The target is the Metastriate one of each protein family, from Rhipicephalinae.

Target sequence: MVASAAAYVTSSDCDFSDIDLDGAVERILATLPKNVTVKGDEFQPVFQGLEVGGVVAAGMNQIKRYGALKPFCVDKQRFLEVEFIDNADVAFYFPWRTCSGNEGKVMMHAEFSRFTVIFRVEGGGFAGNSVLRYEGPTVPVNTHNVHVIIEGAGSVGRIFSGVLSRVLSSFANEFWNDEFFGLFRAFVQKALE

Starting minibinder sequence: GYEISEERLDRLFDLFLKRVKERGKEYVFKRLKLSEDNQRAIFSGFVDLNAEEYKGMSDDEIVEIVFERLIKSLERMMKIFGLDR

Structure prediction before any mutation:
């Protein structure tokens, strides 16, 4: 188990002994939703007879800490760097449908996504509530293989799934970085009020 | 059903790429970061969708139809996912 903050404690000019940093981070993670509508359900045509709808994110509540917390100090202001990991648990869903009544979904997920966030540490948490504030930025450390999977197929769906998979996979990492980290920041900020 | 030979498909794809350049649509593939291998596979998929429709058509006729359908579809995807800026 590697949950020690010893490396950063030895490099910090500030005292963090009055705050349960581990508990504060775990409380943030405990507020993350299982499912969230990222974009409304508006369908738009992509090809004749095929539409793709809005975006739903699933599995945000499965994001975990990765490694030891890294508290540090700048000009007597206390900060905390936390690394988080999504281990293939978060997925974005894009529904699709055809004019013939077939429907299904596109699923996009990273096999592995590690990222860091810097929090400002403030005193005086009440009754176990968080004393952290979002400072940012949210910085990707490593995003490994964002996959696109097409579900719900007919004969026409197989050709479209091949095309959609290749197109979506080509920009999947860019989409992940824009949408996933924005979404994570929004929920962390909400959890911190 | 009607199938298009691998040799003809190669010619069609070469003509398609020429048409993309002539019509100033190379930016679509660059923005979507589509490799040439993926461009070929996507092109082949659009040809396969309507292969029977192309029976009796010239290479230029096929390429024009597929160009319009494929480029329009990719441009719509760019708009949906916010990549058209």
């Amino acid at each position: 188990m590697v949950a020690s903050a010893a490396a950063y404690v030895t490099s910090s000019d500030c005292d963090f002994s009055d705050i349960d940093l581990d508990g504060a981070v775990e409380r943030i993670l405990a507020t993350l939703p299982k499912n969230v509508t990222v974009k409304g359900d508006e369908f738009q045509p992509v090809f004749q007879g095929l539409e793709v709808g809005g975006v739903v994110a699933a599995g945000m509540n499965q994001i975990k800490r990765y490694g030891a917390l890294k508290p540090f100090c700048v000009d007597k202001q206390r900060f905390l760097e936390v690394e988080f990991i999504d281990n293939a648990d978060v997925a974005f869903y894009f529904p699709w449908r055809t004019c013939s009544g077939n429907e299904g979904k596109v699923m996009m997920h990273a096999e592995f996504s590690r990222f860091t966030v810097i929090f400002r540490v403030e005193g005086g948490g009440f009754a176990g509530n968080s004393v952290l504030r979002y400072e940012g930025p949210t910085v990707p450390v490593n995003t490994h293989n964002v996959h696109v999977i097409i579900e719900g197929a007919g004969s026409v769906g197989r050709i479209f799934s091949g095309v959609l998979s290749r197109v979506l996979s080509s920009f999947a990492n860019e989409f992940w970085n824009d949408e996933f980290f924005g979404l994570f920041r929004a929920f962390v900020q909400k959890a911190l009020e | 059903g009607y199938e298009i030979s691998e040799e003809r498909l190669d010619r069609l794809f070469d003509l398609f790429l020429k048409r993309v350049k002539e019509r100033g649509k190379e930016y679509v593939f660059k923005r979507l970061k589509l490799s040439e291998d993926n461009q070929r596979a996507i092109f082949s998929g659009f040809v396969d969708l309507n292969a029977e429709e192309y029976k009796g058509m010239s290479d230029d006729e096929i390429v024009e139809i597929v160009f319009e359908r494929l480029i329009k579809s990719l441009e719509r995807m760019m708009k949906i996912f916010g990549l058209d800026r």

All structures and binding effects described here are computed predictions, not measurements.

Problem: How does the binder respond to F81→M/L83→W, in helix 4 and the following loop?

Solution: Predicted binding is greatly reduced, so the starting sequence remains the working design. Binder F81 nestles among target F94, L168, F171 and F175, while binder L83 leans on F171. The mutant cannot be placed reliably. Losing an aromatic ring and adding bulk nearby may both spoil the fit to this hydrophobic patch.

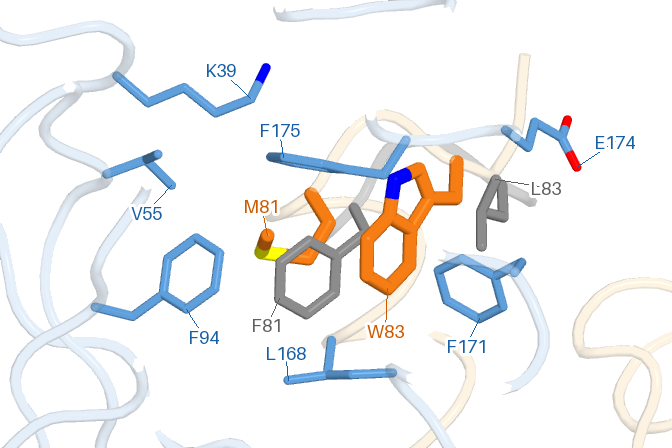
F81→M/L83→W near target F94, L168, F171 and F175, with old side chains gray, new ones orange and target residues blue. Only one of the repeated predictions is pictured each time, with dashes for its possible hydrogen bonds; the description keeps to bonds found in a majority of the models.

Problem: What does D48→A/R69→H/R76→Y do in helices 3 and 4?

Solution: The mutant ranks lower and is dropped. Binder R76 rests on target V46, binder R69 grazes target F47, and binder D48 has no consistent partner. The new arrangement is uncertain, and these sparse contacts do not explain the decline.

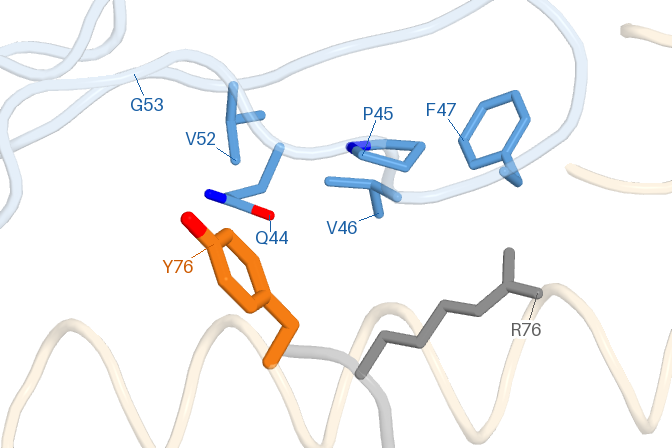
R76→Y beside target P45, V46 and F47.

Problem: Does R69→F/L83→I help or hurt?

Solution: It is predicted to be strongly deleterious and is discarded, with no dependable pose. Isoleucine branches closer to the backbone than leucine and might fit target F171 poorly, but replacing charged binder R69 with a hydrophobic ring could matter as much.

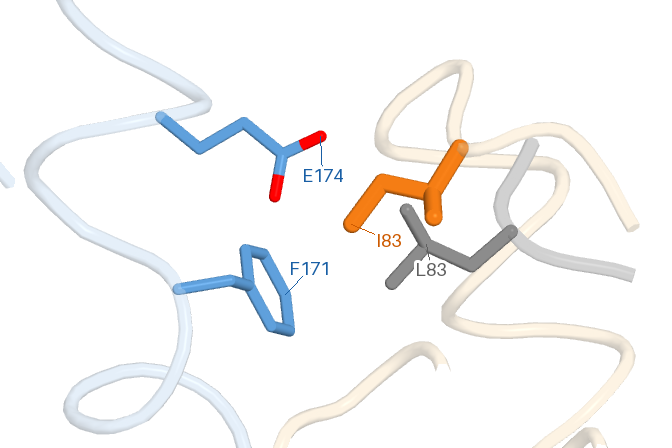
L83→I beside target F171 and E174.

Problem: How does N38→E/R69→L fare?

Solution: This mutant is far less likely to bind, by the model, and is not kept. Binder N38, in helix 3, hydrogen-bonds to target R166. Glutamate could in principle pair with that arginine, but no convincing complex emerges. Every mutant at binder R69 loses ground, though always alongside other mutations.

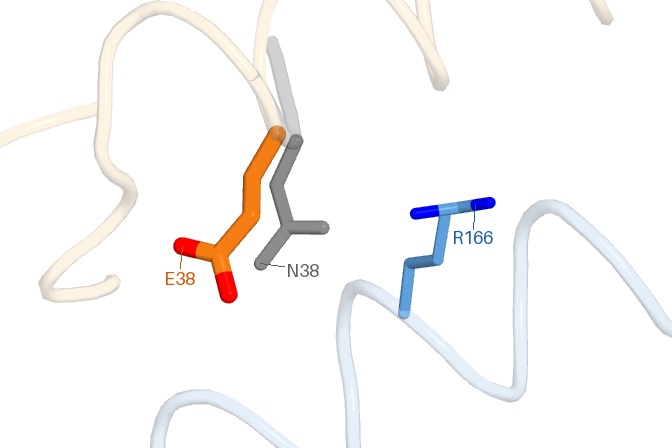
N38→E near target R166, with the mutant overlaid on the working design's pose.

Problem: What follows from K33→Y/F46→S?

Solution: The mutant is expected to be a much weaker binder and is set aside. Binder K33, in a loop, forms a salt bridge with target E174, and binder F46, in helix 3, lies against target F47 and V163. The new contacts are unresolved, but tyrosine lacks the charge and serine the nonpolar bulk behind the old ones.

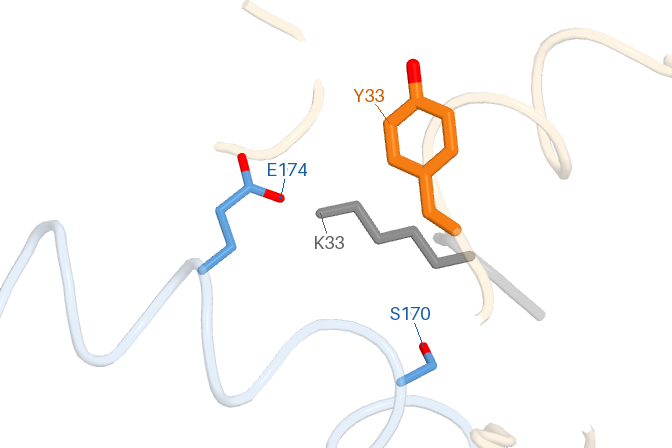
K33→Y near target S170 and E174, superimposed on the working design's pose.

Problem: What happens with L32→R/K33→R, where helix 2 ends?

Solution: Predicted binding is reduced, and the working design stands. Binder L32 touches target F171 and makes a backbone hydrogen bond to target S170. The mutant's placement is unclear. Arginine preserves the charge at binder position 33, but at 32 it may put a charge where a nonpolar group fits better.

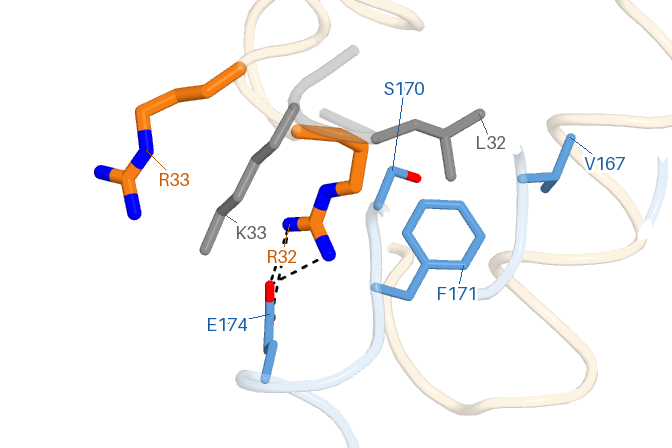
L32→R/K33→R near target S170, F171 and E174.

Problem: How does G45→L/S73→Y compare with the working design?

Solution: It ranks lower and is left behind, without a trustworthy pose. Binder G45, in helix 3, only brushes target I159 and V163. Binder S73, in helix 4, hydrogen-bonds to the backbone of target V46 and sits against F47. Tyrosine may be too large for that close approach, although its effect is not isolated.

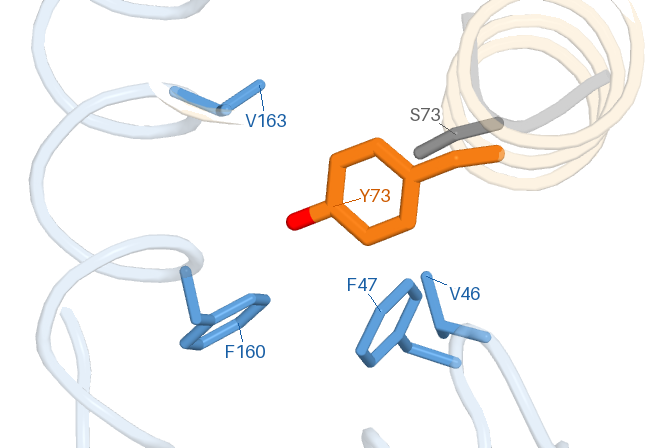
S73→Y near target V46 and F47.

Problem: What is the effect of V20→I/A41→I, in helices 1 and 3?

Solution: The pair is predicted to be deleterious and is not adopted. Binder V20 has no lasting target contact, whereas binder A41 lies against target R166. Isoleucine could crowd that arginine or disturb the binder's own packing, but the modelled complex is too uncertain to tell.

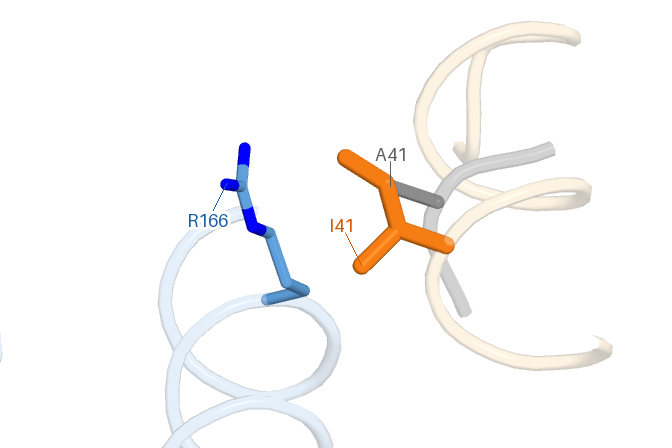
A41→I beside target R166.

Problem: Where does F46→V/L74→F rank?

Solution: It ranks lower, so the working design stays. Binder F46 meets target F47 and V163, and binder L74, in helix 4, meets target V167. No clear binding mode is found for the mutant. Both replacements are hydrophobic, which suggests that side-chain shape matters too.

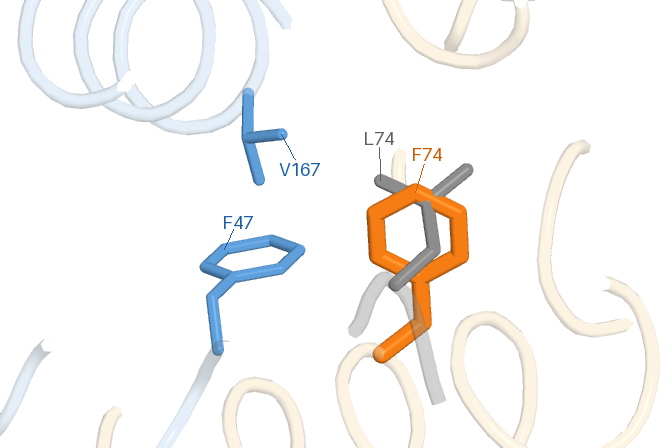
L74→F near target F47 and V167.

Problem: What comes of R31→Y/G45→F/L74→I?

Solution: Predicted binding is sharply reduced, and the mutant is rejected. Tyrosine cannot keep the salt bridge from binder R31, in helix 2, to target E174. The other mutations reshape the surface facing target I159, V163 and V167. With no reliable pose, any of them could be responsible.

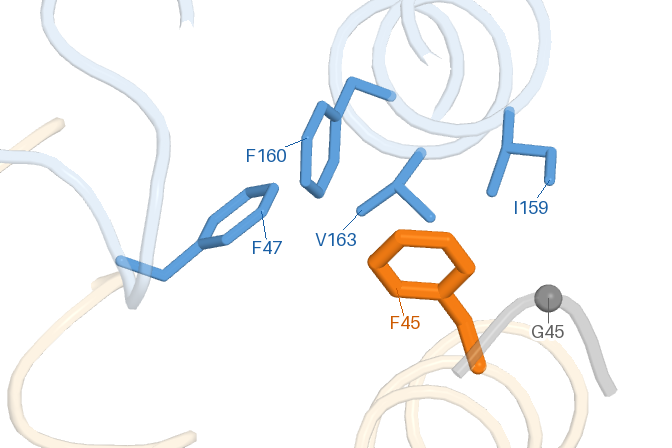
G45→F near target I159, F160 and V163.

Problem: How does helix 3 take N38→Q/A41→D/L49→V?

Solution: By the model, this mutant is much less likely to bind, and it is dropped. Binder N38 and A41 both contact target R166, while binder L49 reaches target F47, I159 and F160. The new geometry is undetermined. Valine may fall short of that hydrophobic cluster, and an acid near target R166 does not rescue the combination.

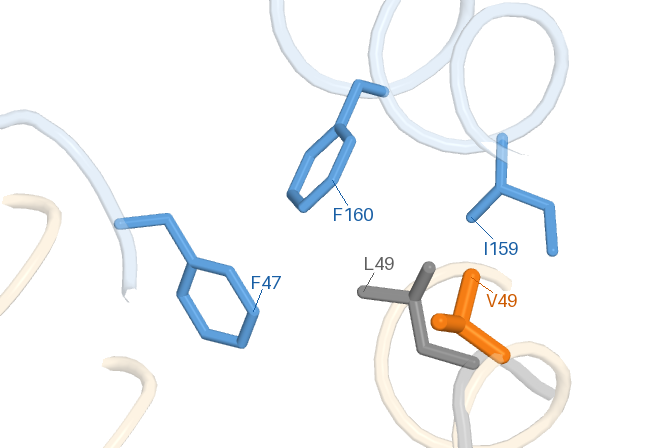
L49→V near target F47, I159 and F160, overlaid on the working design's pose.

Problem: What does I42→V/M77→L do in helices 3 and 4?

Solution: Predicted binding is improved, and this becomes the working design. Binder I42 touches target R166 and V167, whereas V42 keeps only V167. Binder L77 retains methionine's contacts with target V46 and L164 but gives up V167. Binder L32 also loses its hydrogen bond to target S170, and binder R76 its contact with target V46. These losses do not explain the gain, though shorter side chains may let the helices seat more comfortably.

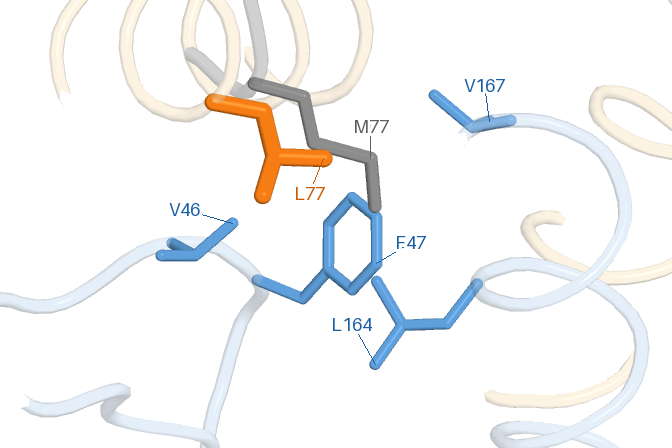
M77→L among target V46, F47, L164 and V167.

Problem: Does L34→M/D48→E help or hurt?

Solution: The pair is predicted to be beneficial and is carried forward. In the binder's loop, L34 contacts target V167 and S170, while M34 contacts only V167. Binder E48 just reaches target I159, where the shorter aspartate has no steady partner. Such small shifts leave the cause open.

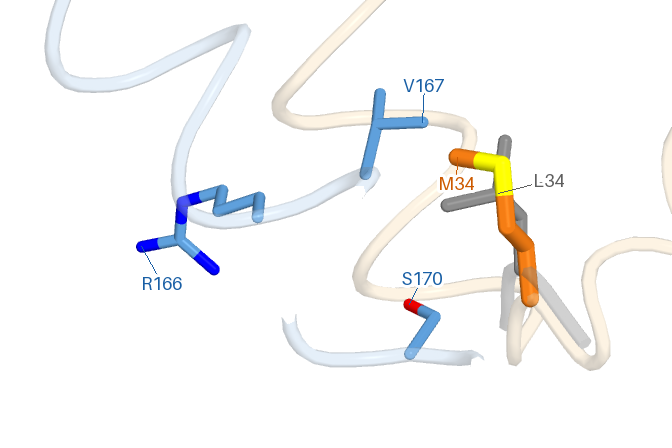
L34→M near target R166, V167 and S170.

Problem: How does Y2→F/K33→H/G45→L fare?

Solution: It ranks higher and becomes the working design. Binder H33 trades lysine's salt bridge with target E174 for a hydrogen bond, still lies against that residue, and adds contact with target F171. Binder L45 covers target I159, G162 and V163, a surface glycine hardly reaches. Binder position 2 makes no stable target contact either way.

Nearby, binder E48 gains a salt bridge with target R158 and settles against I159. Binder V42 shifts from target V167 to V163, and binder R76 leaves target P45. Leucine plausibly fills a hydrophobic gap, which would implicate S73→Y in the earlier G45→L/S73→Y result, but the backgrounds differ and no mutation is tested alone.

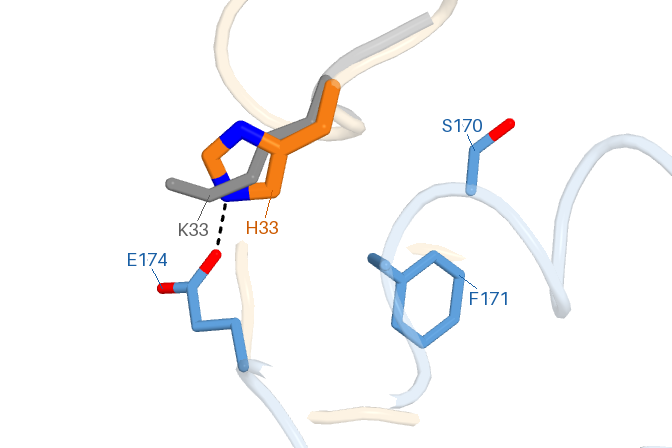
K33→H beside target S170, F171 and E174.

Problem: What happens with L32→F/L45→G/Y54→L?

Solution: The mutant is expected to be a far weaker binder and is discarded, with no well-defined pose. Glycine removes the side chain covering target I159, G162 and V163, consistent with a useful role for leucine. However, binder F32 might crowd target F171, and binder Y54, though lacking a steady target contact, might support helix 3.

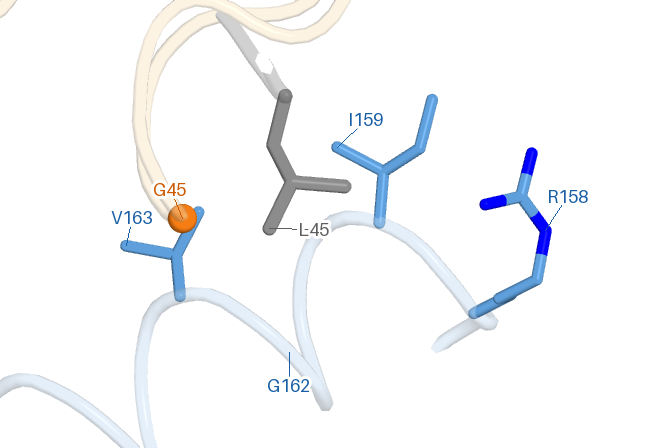
L45→G near target I159, G162 and V163, superimposed on the working design's pose.

The best design carries Y2→F/K33→H/L34→M/I42→V/G45→L/D48→E/M77→L. It ranks far higher than the start, and its interface is predicted with confidence.

Final sequence: GFEISEERLDRLFDLFLKRVKERGKEYVFKRLHMSEDNQRAVFSLFVELNAEEYKGMSDDEIVEIVFERLIKSLERLMKIFGLDR

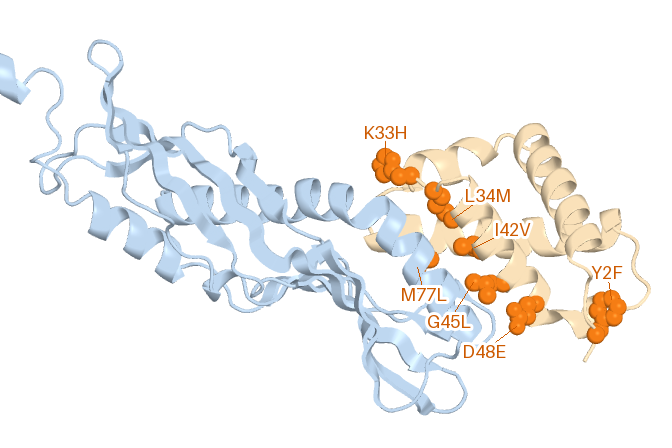
The final complex, with the target pale blue, the binder pale orange and side chains that differ from the start as orange spheres.

The predictions favor a closely fitted hydrophobic face on binder helices 3 and 4. Binder L45, F46 and L49 cover target F47 and the helical surface from I159 to V163. Binder M34, V42, L74 and L77 supply medium-sized nonpolar groups for target V46, V163 and V167. Aromatic binder F81 occupies the patch around target F94, L168, F171 and F175, with binder L32 and L83 also meeting F171.

Around that face, they favor matched polar partners: binder R31 and H33 for target E174, an acid at binder 48 for target R158, binder N38 for target R166 and S170, and small binder S73 for the backbone of target V46. They disfavor combinations that shrink binder L45, F46, L49 or F81, enlarge A41 or S73, or replace L32, N38, R69, L74 or L83, although each warning rests on mutations made together.